Mutating a helical minibinder against ecotin

The target was ecotin, a bacterial serine protease inhibitor: MKALLIAAGVAALSSTAMAAKLDEKVPYPKADAGFTRQVIHLPKQDAEDAFKVEIIAGKTLEADCNQQRLGGELEEHTLEGWGYSYYRLDKVSGPMSTMMACPGQKKEQRFIPVVGEGFLLCYNSKLPIVVYAPKDVEVRYRIWSASEKVEKAVSE

The starting binder had 63 residues: QLRSLFLEFKRRFRNSSSYQIFKRLYYAVLKGKPEMYAALLDQFDDAESKRYAEEMIEAKLSQ

Structure prediction before any mutation:
Amino acid sequence: MKALLIAAGVAALSSTAMAAKLDEKVPYPKADAGFTRQVIHLPKQDAEDAFKVEIIAGKTLEADCNQQRLGGELEEHTLEGWGYSYYRLDKVSGPMSTMMACPGQKKEQRFIPVVGEGFLLCYNSKLPIVVYAPKDVEVRYRIWSASEKVEKAVSE
Amino acid sequence: QLRSLFLEFKRRFRNSSSYQIFKRLYYAVLKGKPEMYAALLDQFDDAESKRYAEEMIEAKLSQ
């Protein structure tokens, strides 16, 4: 990284606040033709087992007032010999849509999500989340956190 | 045995972040990379899962 040589700029000053990137020494596979490799780096949190990461995959498509979804499964793979996980969304089905009349409504571009299993992951800031998806699929994410208070059920 | 420890860990913890760390430890142990053991062991935040990691390292060192 030439940033260290140009110190006046944002020369990765060992603070690591400038940017996170995938460790090049770990041989994550390159994306297959028609796929992209997308990477999420999570900030460190206390008590990370109270958090989850929701992977939100989808496509922006023209849609009317009907509700639409895509279908798919986010599969966990282990990088053989290294033990790191990576995730693949190999097949995306749909869209599937409700069948309402939409009088007078113009179609608009909307993000249509992939619904299925495997999209809720553990929060571990020590590891990147590496996702392979078709190149027309956008990968977003959301952080979930558990409440601190644990409630009792009521006998009824 | 290393494999049996791994399978037991997987059975008990596969839905935890500790499992992600344990996979890396397992492969480090299989490759015989002791320089990685302490660093990976320090990444376990849960005492129960850490005990398994310590057993894995001990089993390797006793071979």

The site comprised ecotin's strand and loop residues from E76 to Y87, plus a patch from C122 to L127. The binder met it mainly with helix 2, using Q20 and K23 for polar contacts and R24 and Y27 for packing. Every structure and binding outcome here was computed rather than measured.

Mutations always refer to the binder, and each design was built from the best one so far, called the baseline.

1. With S16N, Q20N and Y27V adopted, the binder was predicted to bind far more loosely. Q20 had hydrogen-bonded to ecotin's E76 and S85, while Y27 lay along target residues E80 to G83. Shorter side chains may have fallen short of both patches, but no reliable pose emerged to check this.

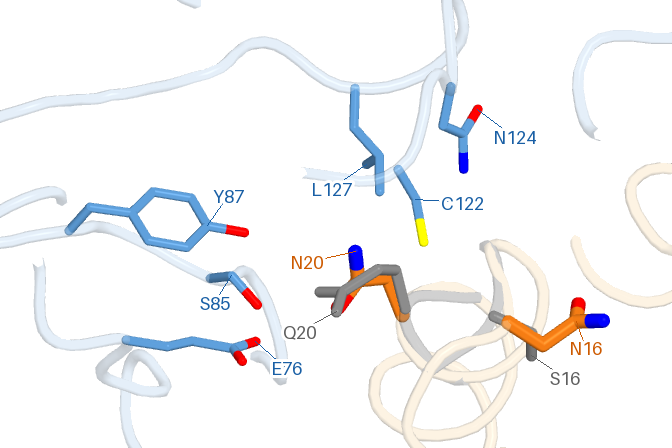
Q20N and S16N on the earlier pose near ecotin's E76, S85 and C122, with old side chains gray, new ones orange and target residues blue. Throughout, dashed lines are the polar contacts of just the one model drawn; the text goes by what most predictions agree on, which may be fewer bonds.

2. The predicted affinity of the S16T, K33R and M36E design rose above the baseline. Unlike K33, loop residue R33 hydrogen-bonded to the backbone of ecotin's G81, while binder K31 lost that bond. T16 still only grazed target C122, and E36 made no lasting contact. Arginine's reach is a plausible explanation, though it was not isolated. All three were carried forward.

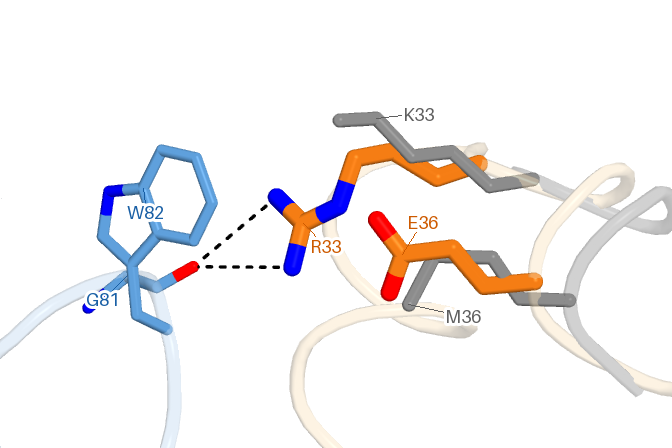
K33R and M36E near ecotin's G81 and W82.

3. For modelled binding, Q20S with Y27D was a large step backward, and the binder could not be placed with confidence. Serine probably could not span glutamine's distance to ecotin's E76, and aspartate replaced a broad packing ring with a negative charge near the target's E80.

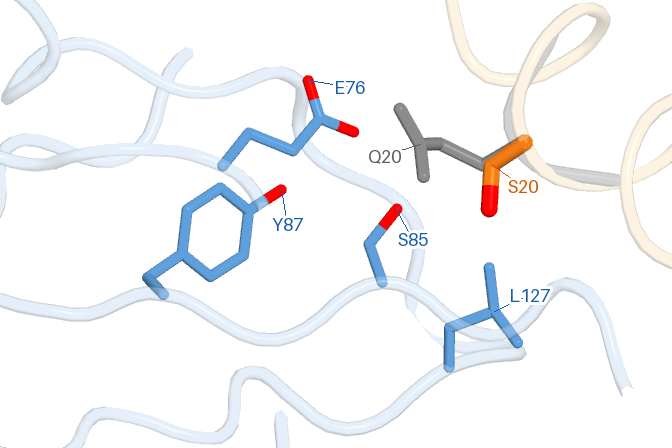
Q20S on the earlier pose near ecotin's E76, S85 and L127.

4. Incorporating Q20N, Y27F and D45T sharply reduced predicted affinity. F27 packed against the same residues as tyrosine, so the visible losses lay elsewhere. N20 kept only the bond to ecotin's S85, T45 gave up a salt bridge to target K126, and binder S17 came off target N124.

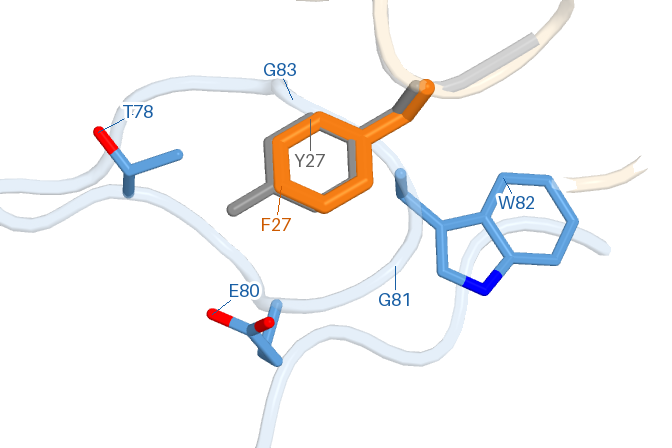
Y27F beside ecotin's E80 to G83.

5. Once K23T, R24F and Y27V were in the sequence, computed affinity was far lower, with no trustworthy pose. K23 had formed a salt bridge with ecotin's E76 and hydrogen bonds with its T78 and S85, a network threonine could hardly reproduce. R24's bond to target Y84 and the Y27 ring went too, so the blame could not be divided.

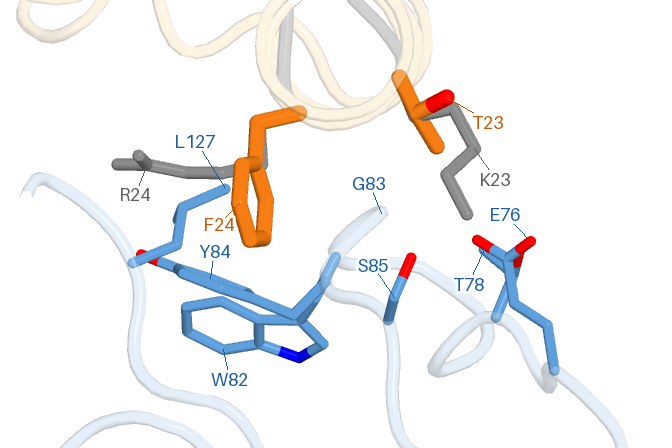
R24F and K23T on the earlier pose near ecotin's E76, Y84 and S85.

6. With R3E and Q43M adopted, the binder was predicted to bind more tightly. M43 in helix 3 packed against ecotin's K126 as glutamine had, and its greasier side chain may have better suited that lysine's hydrocarbon stem. Position 3 stayed off the target, and binder R24 lost its packing with target L127, so the contacts gave no clear explanation. Both mutations were kept.

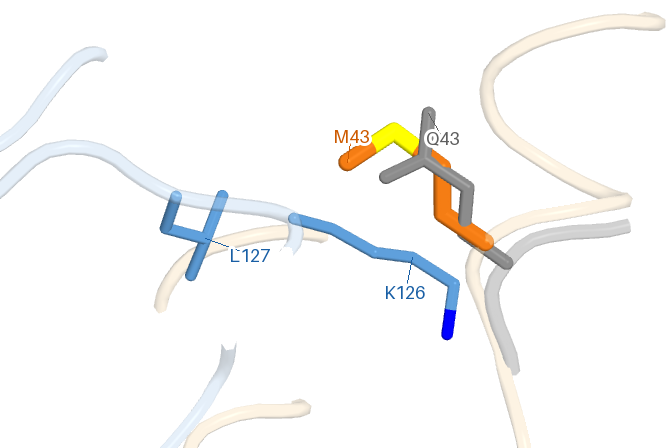
Q43M beside ecotin's K126 and L127.

7. The N15M and I21F design's predicted affinity sank below the baseline. M15 only brushed the target. F21 packed against ecotin's N124, K126 and L127, where isoleucine had made little contact, but binder M43 and D45 both lost their hold on K126. The bulky ring may have displaced more useful interactions than it added.

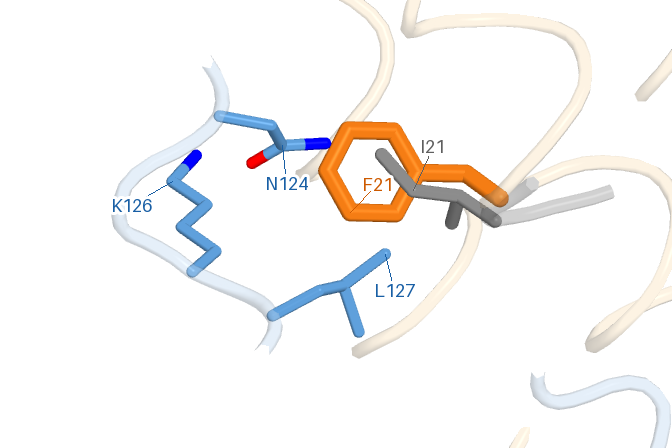
I21F beside ecotin's N124, K126 and L127.

8. S17T with I21V was a step backward in computed binding. T17 still packed against ecotin's N124 but lacked serine's hydrogen bond to it, and the smaller V21 lost a glancing contact with target L127. Binder M43 gained packing on L127, apparently without making up the difference.

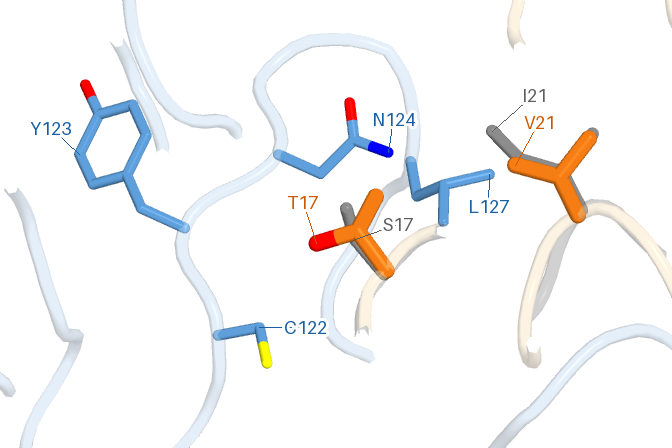
S17T and I21V near ecotin's N124 and L127.

9. Introducing T16S, Q20E and Y27R cut predicted affinity severely and left no dependable pose. T16S merely restored the starting residue. The likelier problems were E20, a negative charge where glutamine had bonded to ecotin's acidic E76, and R27, a flexible charged chain where a ring had covered the target's glycine-containing loop.

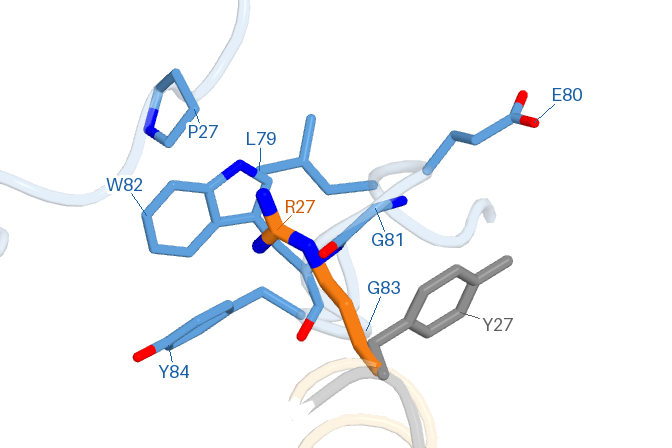
Y27R on the earlier pose near ecotin's E80 to Y84.

10. With R33I and M43R in the sequence, expected affinity was much lower. Isoleucine could not keep the hydrogen bond to ecotin's G81, which passed back to binder K31. R43 still packed against target K126, but D45's salt bridge to that lysine disappeared, perhaps because a second positive charge disturbed the pair.

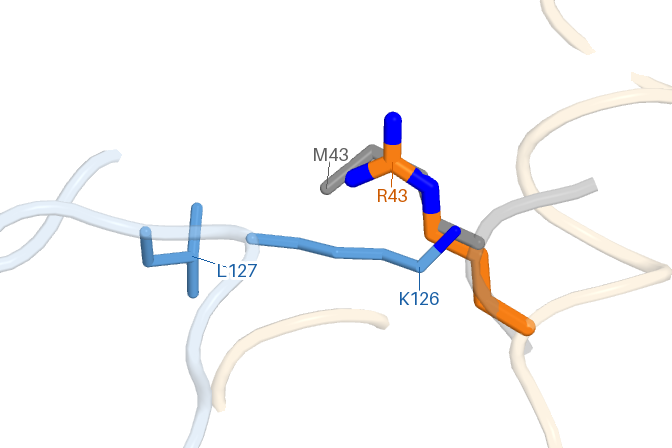
M43R beside ecotin's K126 and L127.

11. Carrying Y27T and D45P, the binder was modelled as binding far more loosely. T27 reached ecotin's G81 and W82 but no longer its E80 or G83, and P45 could not pair with target K126. New contacts from binder D42 to target K126 and from M43 to target L127 evidently did not compensate.

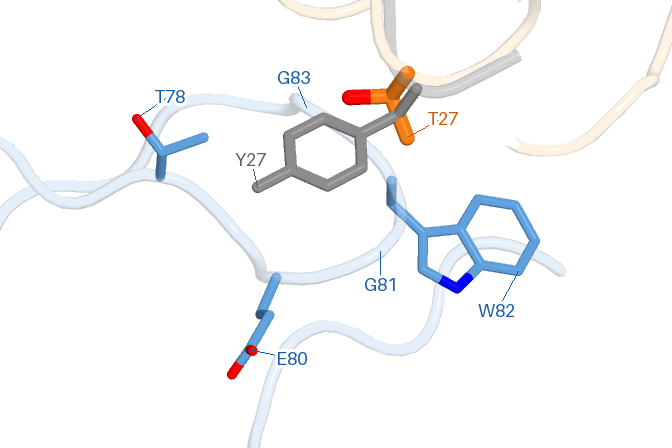
Y27T beside ecotin's E80 to G83.

12. The R24I and L41I design's predicted affinity climbed far above the baseline. I24 gave up arginine's hydrogen bond to ecotin's Y84 but packed against its G83, Y84 and now L127, a largely nonpolar patch that plausibly preferred a compact, uncharged partner. Binder Q20 traded its earlier contacts for a hydrogen bond to target N124, and R33 settled against target W82. I41 had no stable contact, though an indirect contribution remained possible. Both joined the baseline.

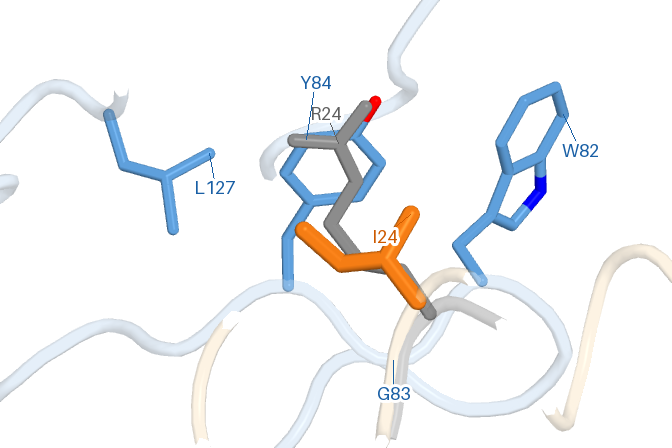
R24I beside ecotin's G83, Y84 and L127.

13. In terms of predicted binding, Q20D with D45E was a major setback. The pose shifted, and D20 met ecotin's W144 and S145 instead of its N124. E45 kept the negative charge but not the salt bridge to target K126, whether through its extra length or the shift itself.

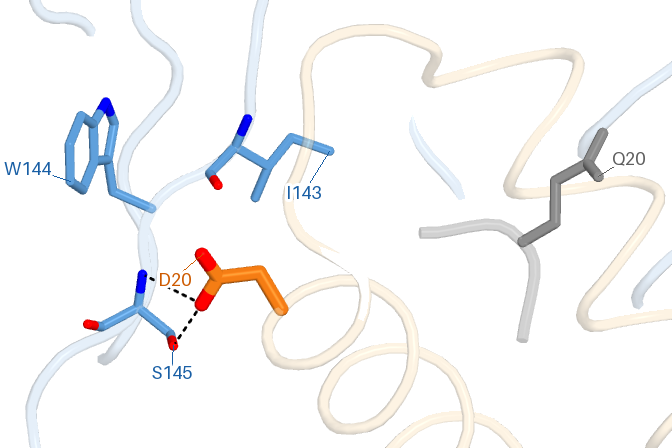
Q20D near ecotin's W144 and S145, with the old binder laid onto the new pose.

14. Incorporating S17V and R33E reduced computed affinity. V17 stayed against ecotin's N124, but binder Q20 lost its hydrogen bond there. E33 abandoned target W82, consistent with a carboxylate being a poorer partner than arginine for an aromatic ring.

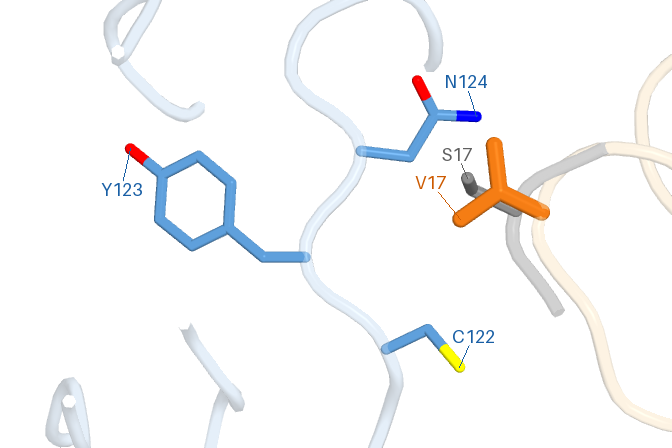
S17V near ecotin's C122, Y123 and N124.

15. Once I24L and K31A were in place, predicted affinity was lower. Leucine touched the same residues as isoleucine, whereas A31 lost lysine's packing against ecotin's G81. That pointed toward the truncation, although leucine's different branching could also have mattered.

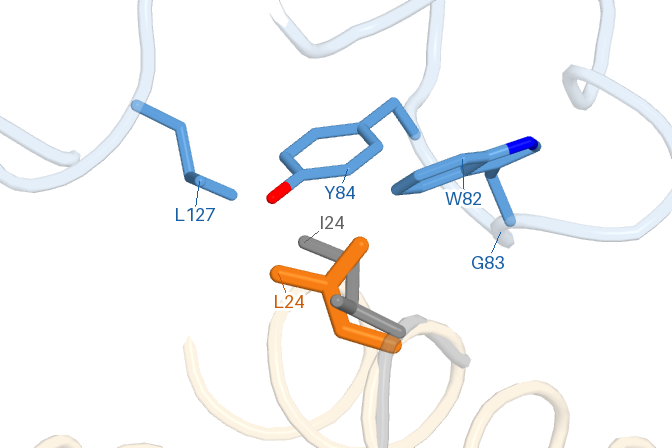
I24L beside ecotin's G83, Y84 and L127.

16. With S49A and E54I, the binder was predicted to bind about as before. Both sat in helix 4 and had no persistent target contact before or after, which probably explains why the lost polarity mattered little. Neither was kept.

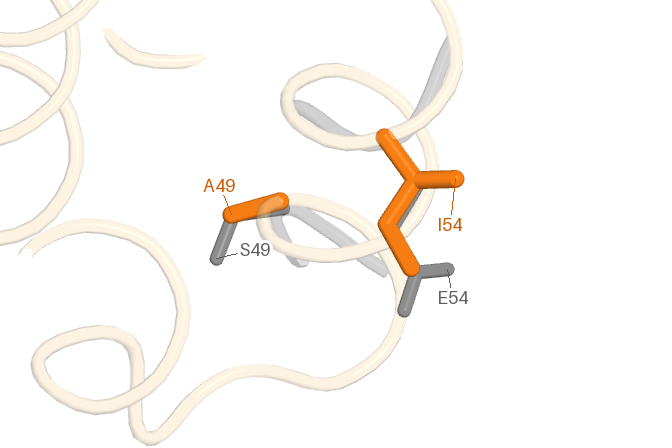
S49A and E54I, with no target residue close enough to draw.

17. The R33K and E36K design's modelled affinity stayed roughly level. K33 lost the packing against ecotin's W82, which position 36 only skimmed with either charge. New hydrogen bonds from binder S17 and K31 to the target backbone, at Y123 and G81 respectively, may have offset the loss. The baseline stood.

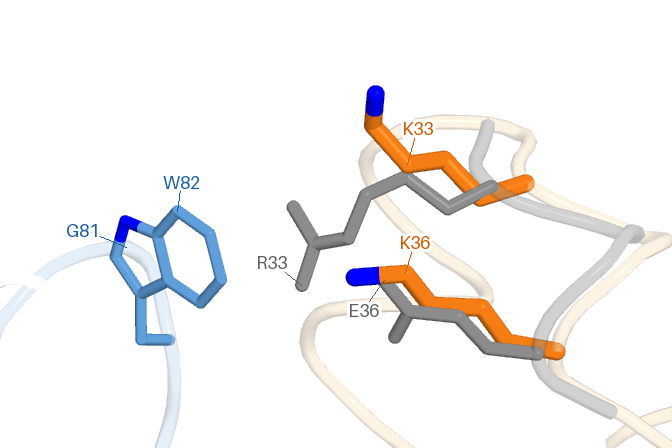
R33K and E36K near ecotin's G81 and W82.

18. E36Q, A47P and E54I together were neither a clear gain nor a clear loss in predicted binding. Q36 lightly touched ecotin's W82 and Y84, and the two helix 4 positions stayed out of the interface. None was carried forward.

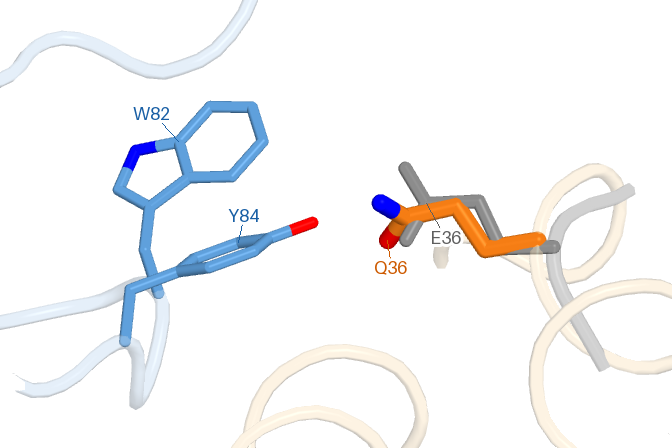
E36Q near ecotin's W82 and Y84.

19. Incorporating I24P and A59V left computed affinity essentially unchanged. P24 kept the packing against ecotin's G83 and Y84 but not its L127, and V59 stayed off the target. Binder K31 also left target G81, and D45 came near the like-charged target E48. Given those changes and proline's tendency to strain helices, the contacts did not explain the tie. The baseline was retained.

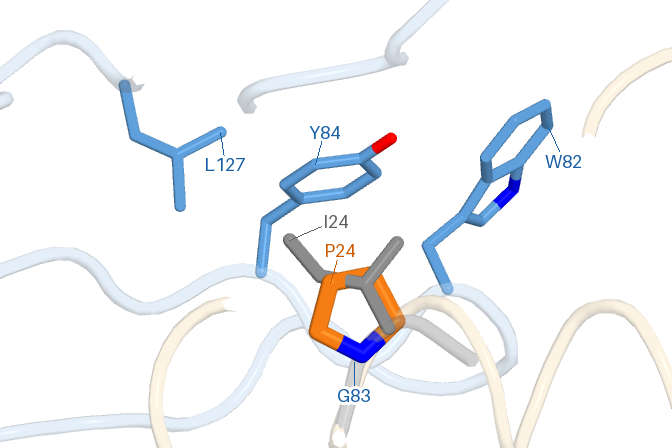
I24P beside ecotin's G83, Y84 and L127.

The best overall was design 12, predicted to bind far better than the start and modelled with a confident interface. It carried R3E, S16T, R24I, K33R, M36E, L41I and Q43M: QLESLFLEFKRRFRNTSSYQIFKILYYAVLKGRPEEYAALIDMFDDAESKRYAEEMIEAKLSQ

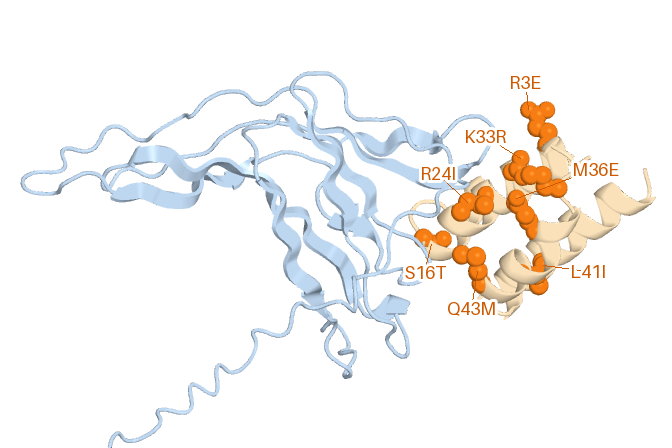
The final complex, with ecotin pale blue, the binder pale orange and side chains that differ from the start as orange spheres.

Since mutations always came in groups, the preferences of single positions are inferences. The predictions favored an interface built on binder helix 2, with a small polar S17 and a neutral, longer Q20 at ecotin's N124, and a positive K23 reaching its E76, T78 and S85. They favored a compact nonpolar I24 on target G83, Y84 and L127, an aromatic Y27 across target G81 to G83, and a long K31 against target G81. Around that helix, the favored arrangement put R33 on ecotin's W82 (though lysine was tolerated), nonpolar M43 on its K126 and L127, and acidic D45 in a salt bridge with its K126.

The predictions argued against shortening or acidifying Q20, removing the ring at 27, resizing I21, and placing isoleucine or glutamate at 33 or arginine at 43. Every design that lost the D45 salt bridge was predicted to bind worse, even when it gained other contacts, while the helix 4 mutations tried appeared to matter little.